The target is the MsrB domain of peptide methionine sulfoxide reductase MsrB/MsrA from Treponema pallidum.

Target sequence: MLANLQHLSDIQYRVTQQSATETPFKNEFWNSYQPGFYLDVVSGELLFLSEDKFDSGCGWPSFSAPAYARAVIEKEDRTHNMLRTEVRSRNANSHLGHVFKDGPPERGGLRYCINSAALRFVAR

Starting binder: NNDEPEEFFIKQEIAGGLSRTVSEAKMEIAEREEELKKVGSSKRKAYLRRKIKSGKKILRELEEAIPELLQ

Predicted structure:
Amino acid sequence: MLANLQHLSDIQYRVTQQSATETPFKNEFWNSYQPGFYLDVVSGELLFLSEDKFDSGCGWPSFSAPAYARAVIEKEDRTHNMLRTEVRSRNANSHLGHVFKDGPPERGGLRYCINSAALRFVAR
Amino acid sequence: NNDEPEEFFIKQEIAGGLSRTVSEAKMEIAEREEELKKVGSSKRKAYLRRKIKSGKKILRELEEAIPELLQ
């Protein structure tokens, strides 16, 4: 699938295409809990649900799981002397953020820490 | 960046993306339902049932939302 990039803002492009990270606590969804769908800003495909969003205190939107397993792919990231797991959208290959194993145990123990600029929100 | 054509194209892009999501979720559910018929492990069965249930919930929600986006 060819990605449609023509309407991305500068920050959306830098995050999804160039792996930039937004400023914590200064991004659109870090404290939003309105019910709805979080879509890939590039392709419009569903990535996360509001039901899986939780307050991690980290300054970016955090999710316990993707909306469905095939929505994202995970890649090893060795930048900054750290072994982290990068999360990308599977179809558009957008950089989204990283996944960590310090999430709520009752929800599977994972924390998907995602840049708001990679997401488009559609209220339900 | 608020041109009328841009808003229309964004809505069409969203509907297309969600429709592709629906197709992929259906395939994922079908694969898991087939595996569920074959697997012997109770732990694997429980995992598959949870994933099938959540996938079907997602499908229902998407199928309700897509027509509203295209009004």

Every structure shown or described here, and every gain, loss or neutral effect, is computed rather than measured.

## Round 1

In the starting binder, L18 packs against target L39, and E28 hydrogen-bonds to the backbone of target A69 and R70. Binder E61 touches target F37, which A65 only grazes. What do L18F, E28W, E61S and A65F do together?

Result: The design ranks far lower, with no reliable binding pose. Three new aromatic rings may crowd the interface, but no single change can be blamed.

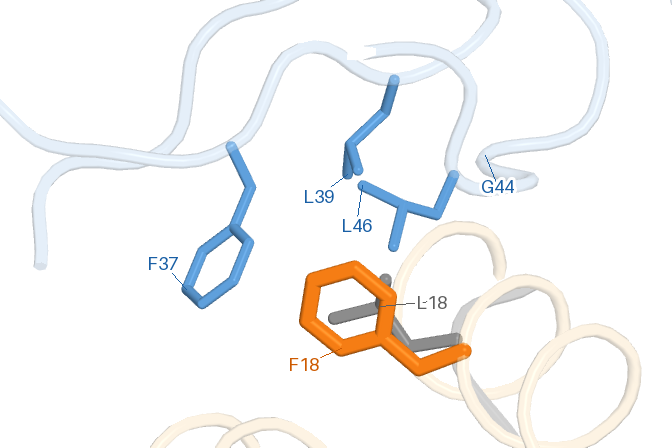
L18F near target F37, L39, G44 and L46, with the old side chain gray, the new one orange and target residues blue. Only one of the repeated predictions is pictured each time, with dashes for its possible hydrogen bonds; the description keeps to bonds found in a majority of the models.

## Round 2

Binder I14, in the first helix, rests against target L39, R120 and V122. How does I14E fare?

Result: It is predicted to impair binding. Glutamate forms a salt bridge with target R120 and keeps L39 but loses V122, while binder E24 loses its hydrogen bonds. The charge pair probably cannot repay placing a carboxylate on a hydrophobic patch.

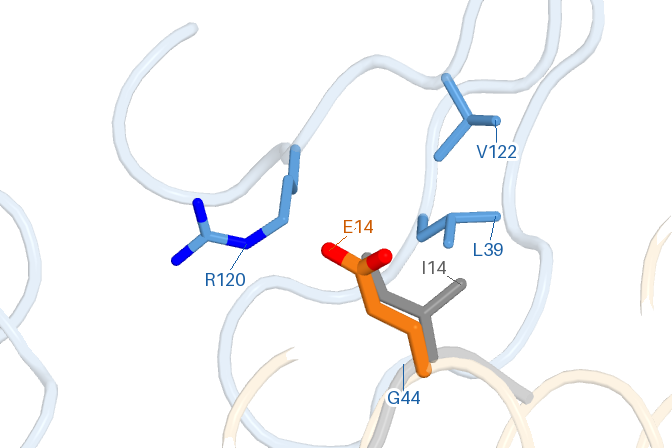
I14E beside target L39, G44, R120 and V122.

## Round 3

Binder L18 and L69 touch target L39 and V122, respectively. Binder E28 bonds to the target backbone at A69 and R70, and E31 pairs with that arginine. What follows from L18Q, E28D, E31Y and L69Q?

Result: The modelled interface deteriorates sharply, leaving the binder's placement uncertain. Making the leucines polar and disturbing the acids around target R70 could both contribute.

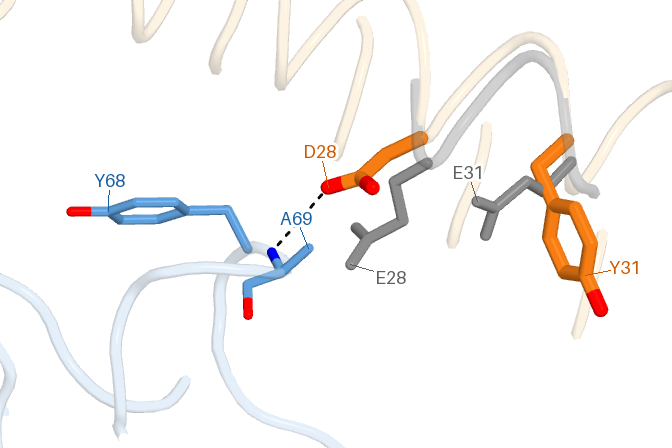
E28D and E31Y near target Y68 and A69, with the old binder laid onto the new pose.

## Round 4

Binder E61, in the second helix, lies against target F37 and near the like charge of target E51. What is the effect of E61P?

Result: The change is expected to hurt badly, and no dependable pose emerges. Proline lacks the backbone hydrogen a helix needs, which likely outweighs any relief from repulsion.

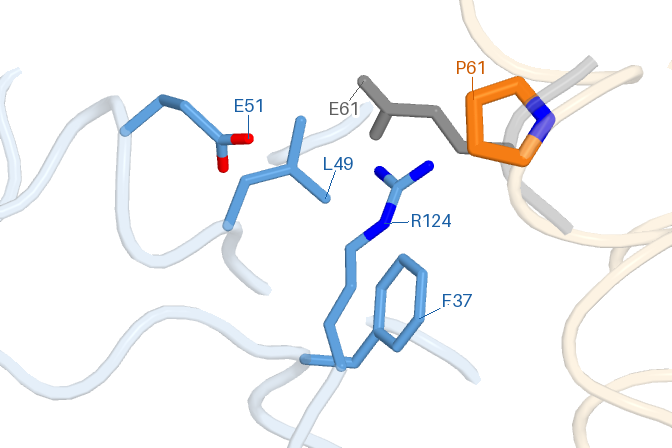
E61P with target F37, L49, E51 and R124.

## Round 5

Binder I10 touches target R120. Binder R20 touches target M1, salt-bridges to E45 and hydrogen-bonds to the S43 backbone, while binder M27 and S54 have no stable partners. How do I10L, R20I, M27E and S54H compare?

Result: The design ranks about the same, and the changes are set aside. Binder L10 still meets target R120, and I20 touches target M1 and N91. Binder E27 gains a salt bridge to target R70, and H54 a hydrogen bond to the target's A67 backbone, possibly offsetting the arginine's lost bonds.

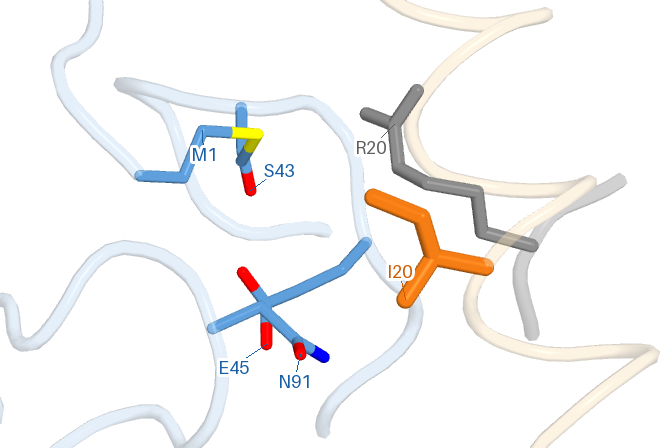
R20I among target M1, S43, E45 and N91.

## Round 6

Binder R20 ties the first helix to the target loop carrying S43 and E45. What happens with R20V alone?

Result: Valine is predicted to impair binding severely, and the pose becomes uncertain. A short hydrocarbon can supply neither the salt bridge nor the hydrogen bond, the likely cause.

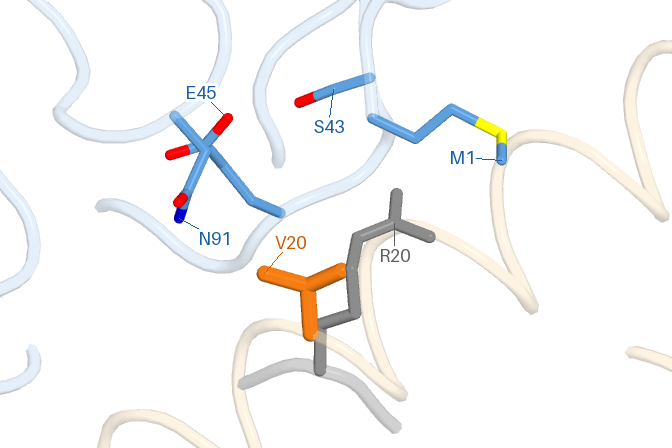
R20V among target M1, S43, E45 and N91.

## Round 7

What if binder R20, with the same bonds to target S43 and E45, undergoes R20I alone?

Result: The design ranks lower and cannot be placed reliably. The lost polar bonds again seem responsible, suggesting that the accompanying changes in round 5 compensate for them.

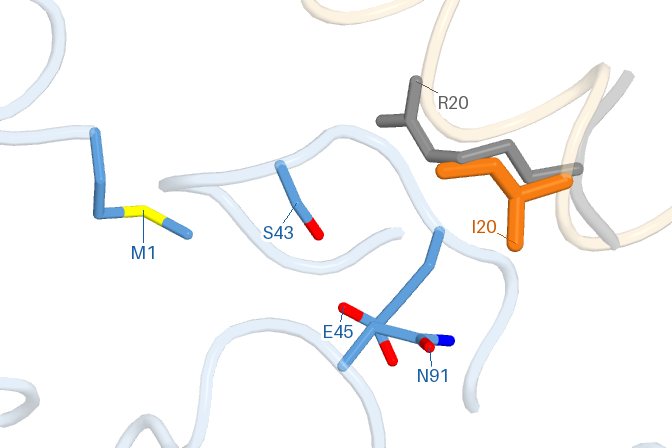
R20I with target M1, S43, E45 and N91.

## Round 8

Binder L69, near the end of the second helix, touches target V122. Does L69I matter?

Result: The ranking hardly moves, so leucine stays. Isoleucine also reaches target V122, although binder I58 loses target L49. Either hydrophobic shape appears adequate here.

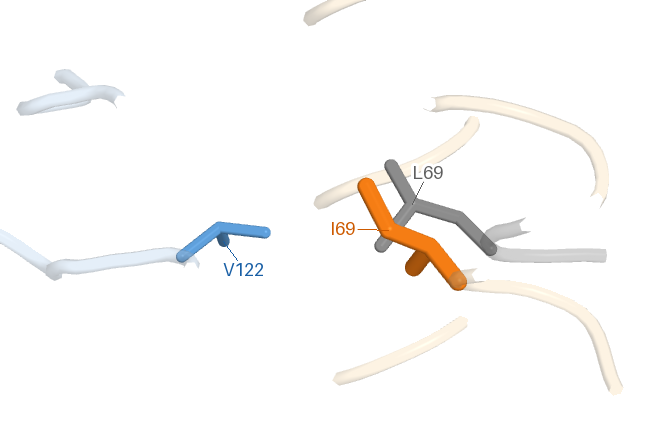
L69I next to target V122.

## Round 9

Binder E28 lies against target R70 and hydrogen-bonds to the backbone there and at A69. How does E28Y fare?

Result: It is expected to hurt greatly, with no trustworthy pose. Tyrosine probably cannot reproduce the carboxylate's hold on the backbone. The designs containing tryptophan or the shorter aspartate here fit that reading, though they carry other changes.

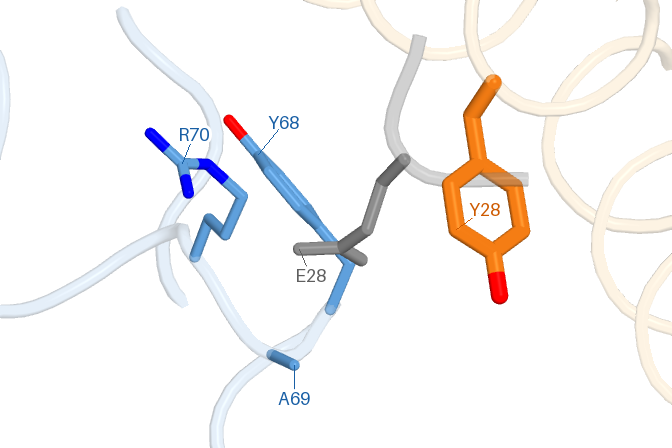
E28Y beside target Y68, A69 and R70.

## Round 10

Binder G17, in the first helix, just brushes target S43, G44 and E45. What does G17R do?

Result: The modelled interface deteriorates greatly, and no clear pose remains. Although target E45 offers an opposite charge, the helix probably passes too close to this loop to admit a large side chain.

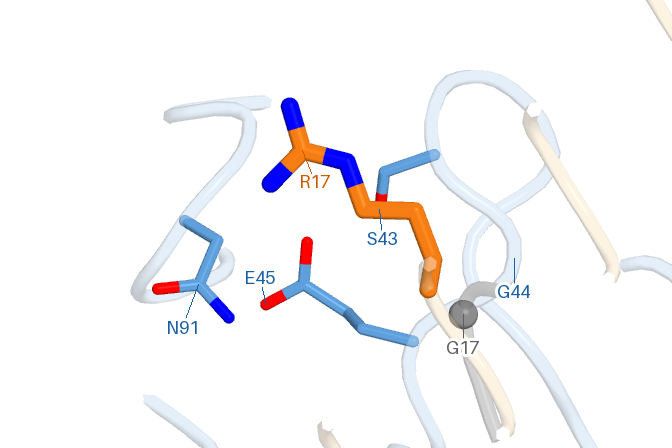
G17R with target S43, G44, E45 and N91.

## Round 11

Binder K37, late in the first helix, has no lasting contact with the target. What comes of K37A?

Result: The predicted effect is neutral, and the change is not kept. Alanine makes no stable contact either, as suits a position away from the interface.

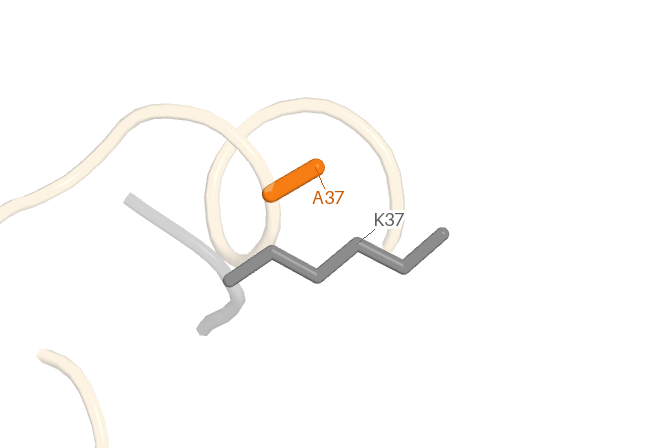
K37A, with no target residue close enough to draw.

## Round 12

Binder T21 nestles against target L46 and Y68 and hydrogen-bonds to the L46 backbone. How does T21I compare?

Result: Isoleucine ranks far lower and gives no reliable pose. It removes the hydroxyl and adds bulk, so it may both strand a target backbone group and overfill the site.

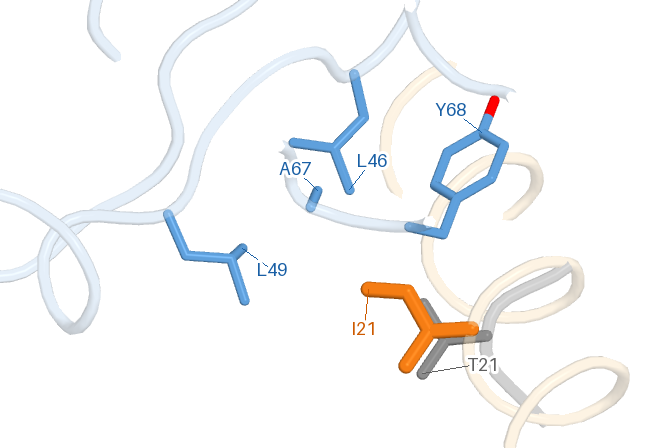
T21I near target L46, L49, A67 and Y68, with the old binder laid onto the new pose.

## Round 13

Binder A25, a helical turn beyond T21, makes no consistent target contact. What is the effect of A25M?

Result: The modelled interface improves greatly, and this design replaces the start as the running best. Methionine reaches target Y68, probably filling space beside the ring that alanine leaves empty. Elsewhere, binder E61 no longer sits near target E51, and binder L69 loses target V122.

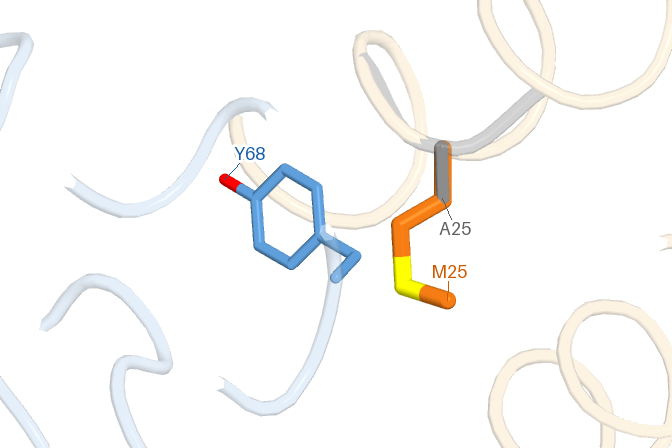
A25M beside target Y68.

## Round 14

Binder E13, in the first helix, only skims target N4, V42, S43 and G44. What does adding E13L do?

Result: It is expected to help, and joins A25M in the running best. Leucine packs against target H7, V42 and S43, and binder I10 also gains target H7. A nonpolar side chain likely settles here more readily than a charge that prefers water.

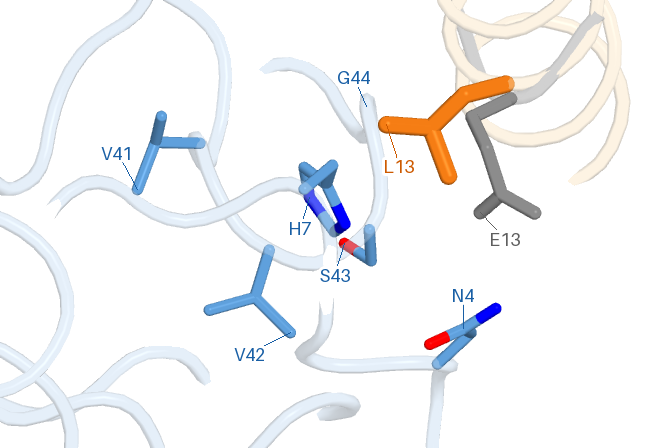
E13L with target N4, H7, V41, V42, S43 and G44.

## Round 15

Binder I10 touches target H7 and R120. Binder E24 bonds to target Y68, R90 and N91 but sits near the negative E45. Binder I58 meets target L49, while A65 has no stable partner. How do I10M, E24V, I58T and A65L fare?

Result: Together they are predicted to improve binding, and all enter the running best. Binder M10 keeps the same partners, V24 packs against target Y68 and R70, and binder T58 and L65 make only glancing contact. Binder T21 gains a hydrogen bond to target Y68, and E28 a salt bridge to target R70. Trading repulsion for packing at position 24 may contribute, but no change is tested alone.

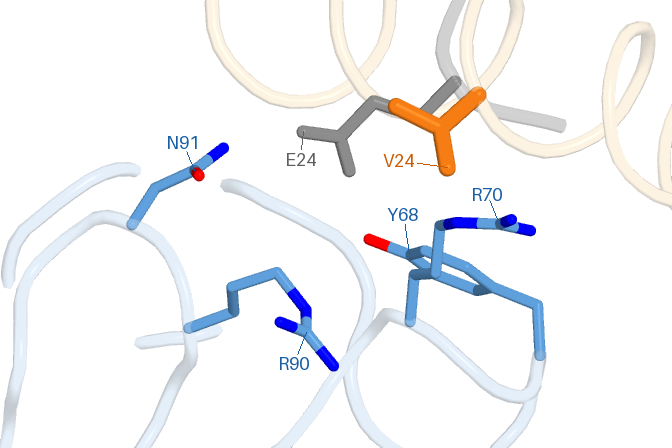
E24V among target Y68, R70, R90 and N91.

## Round 16

Binder F9, early in the first helix, leans on target H7. What happens with F9A?

Result: The design ranks level with the running best, which keeps F9. Alanine loses the contact, while binder L65 settles against target V122. The ring appears dispensable, perhaps because binder M10 and L13 also cover target H7.

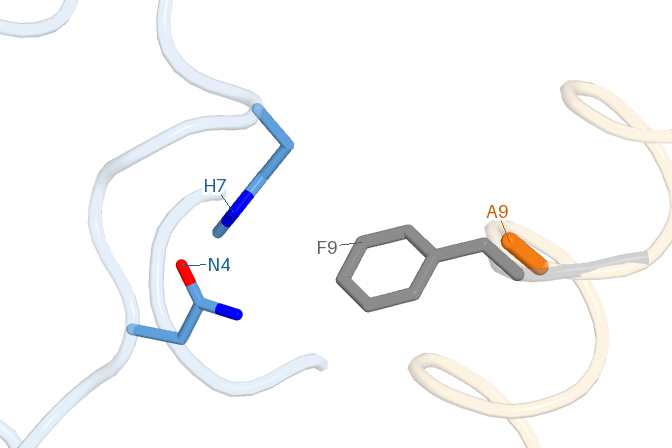
F9A near target N4 and H7.

## Round 17

Binder F9 touches target H7, whereas S42, L59 and E64 in the binder's second helix lack steady target partners. What do F9A, S42T, L59V and E64A do together?

Result: Predicted binding is essentially unchanged, and none is kept. None of the new residues holds a target contact, suggesting that these positions contribute little to the interface.

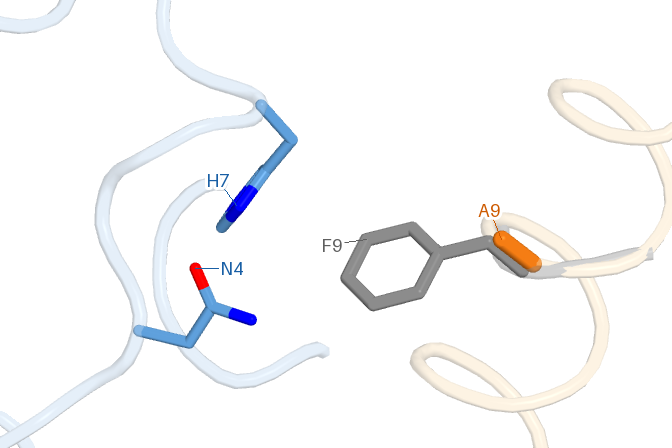
F9A with target N4 and H7.

## Round 18

Binder R20 bonds to target S43 and E45. Binder R32 grazes target A69, T58 grazes target L46 and L49, and the binder's loop residue E4 has no stable contact. What follows from E4S, R20I, R32Y and T58I?

Result: The design ranks about the same, so the running best stands. Binder I20 touches target E45 without the polar bonds, S4 remains free, and Y32 only brushes target A69. Binder I58 regains target L49, which might compensate, but the contacts do not settle why R20I is tolerated here.

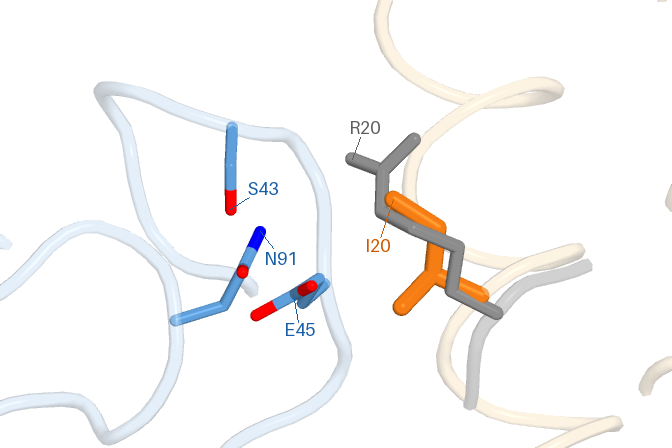
R20I near target S43, E45 and N91.

## What the predictions favor

The best design overall comes from round 15. It carries I10M, E13L, E24V, A25M, I58T and A65L, and ranks far higher than the start, with a confidently modelled interface.

Final binder: NNDEPEEFFMKQLIAGGLSRTVSVMKMEIAEREEELKKVGSSKRKAYLRRKIKSGKKTLRELEELIPELLQ

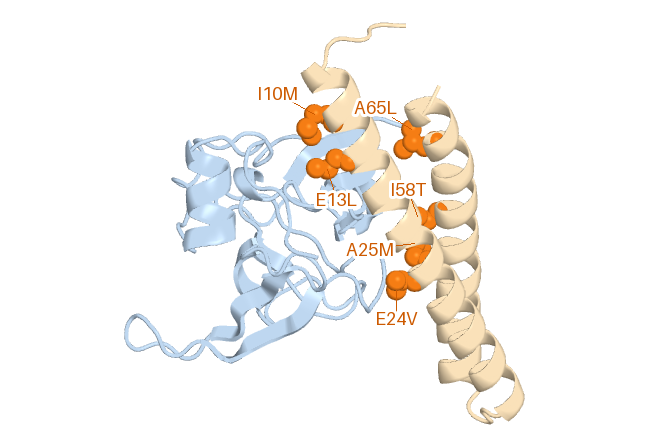
The final complex, with the target pale blue, the binder pale orange and side chains that differ from the start as orange spheres.

The predictions favor an interface carried mainly by the binder's first helix. They reward hydrophobic side chains at binder position 25, where methionine meets target Y68, and at 13, where leucine meets target H7 and S43. Binder I14 and L18 cover target L39. Binder M10 and V24 add packing, though they are supported only as part of a group. The second helix contributes E61 and L62 against target F37, with E61 also pairing with target R124.

The favored designs also keep polar side chains that reach the target's loop backbone: binder T21 for target L46, E28 for target A69 and R70, and R20 for target S43, along with its salt bridge to E45. Losing that arginine is tolerated only alongside other changes.

The predictions argue against an acid at binder position 14, a large side chain at 17, isoleucine in place of threonine at 21, an aromatic ring at 28, and proline within the helix at 61.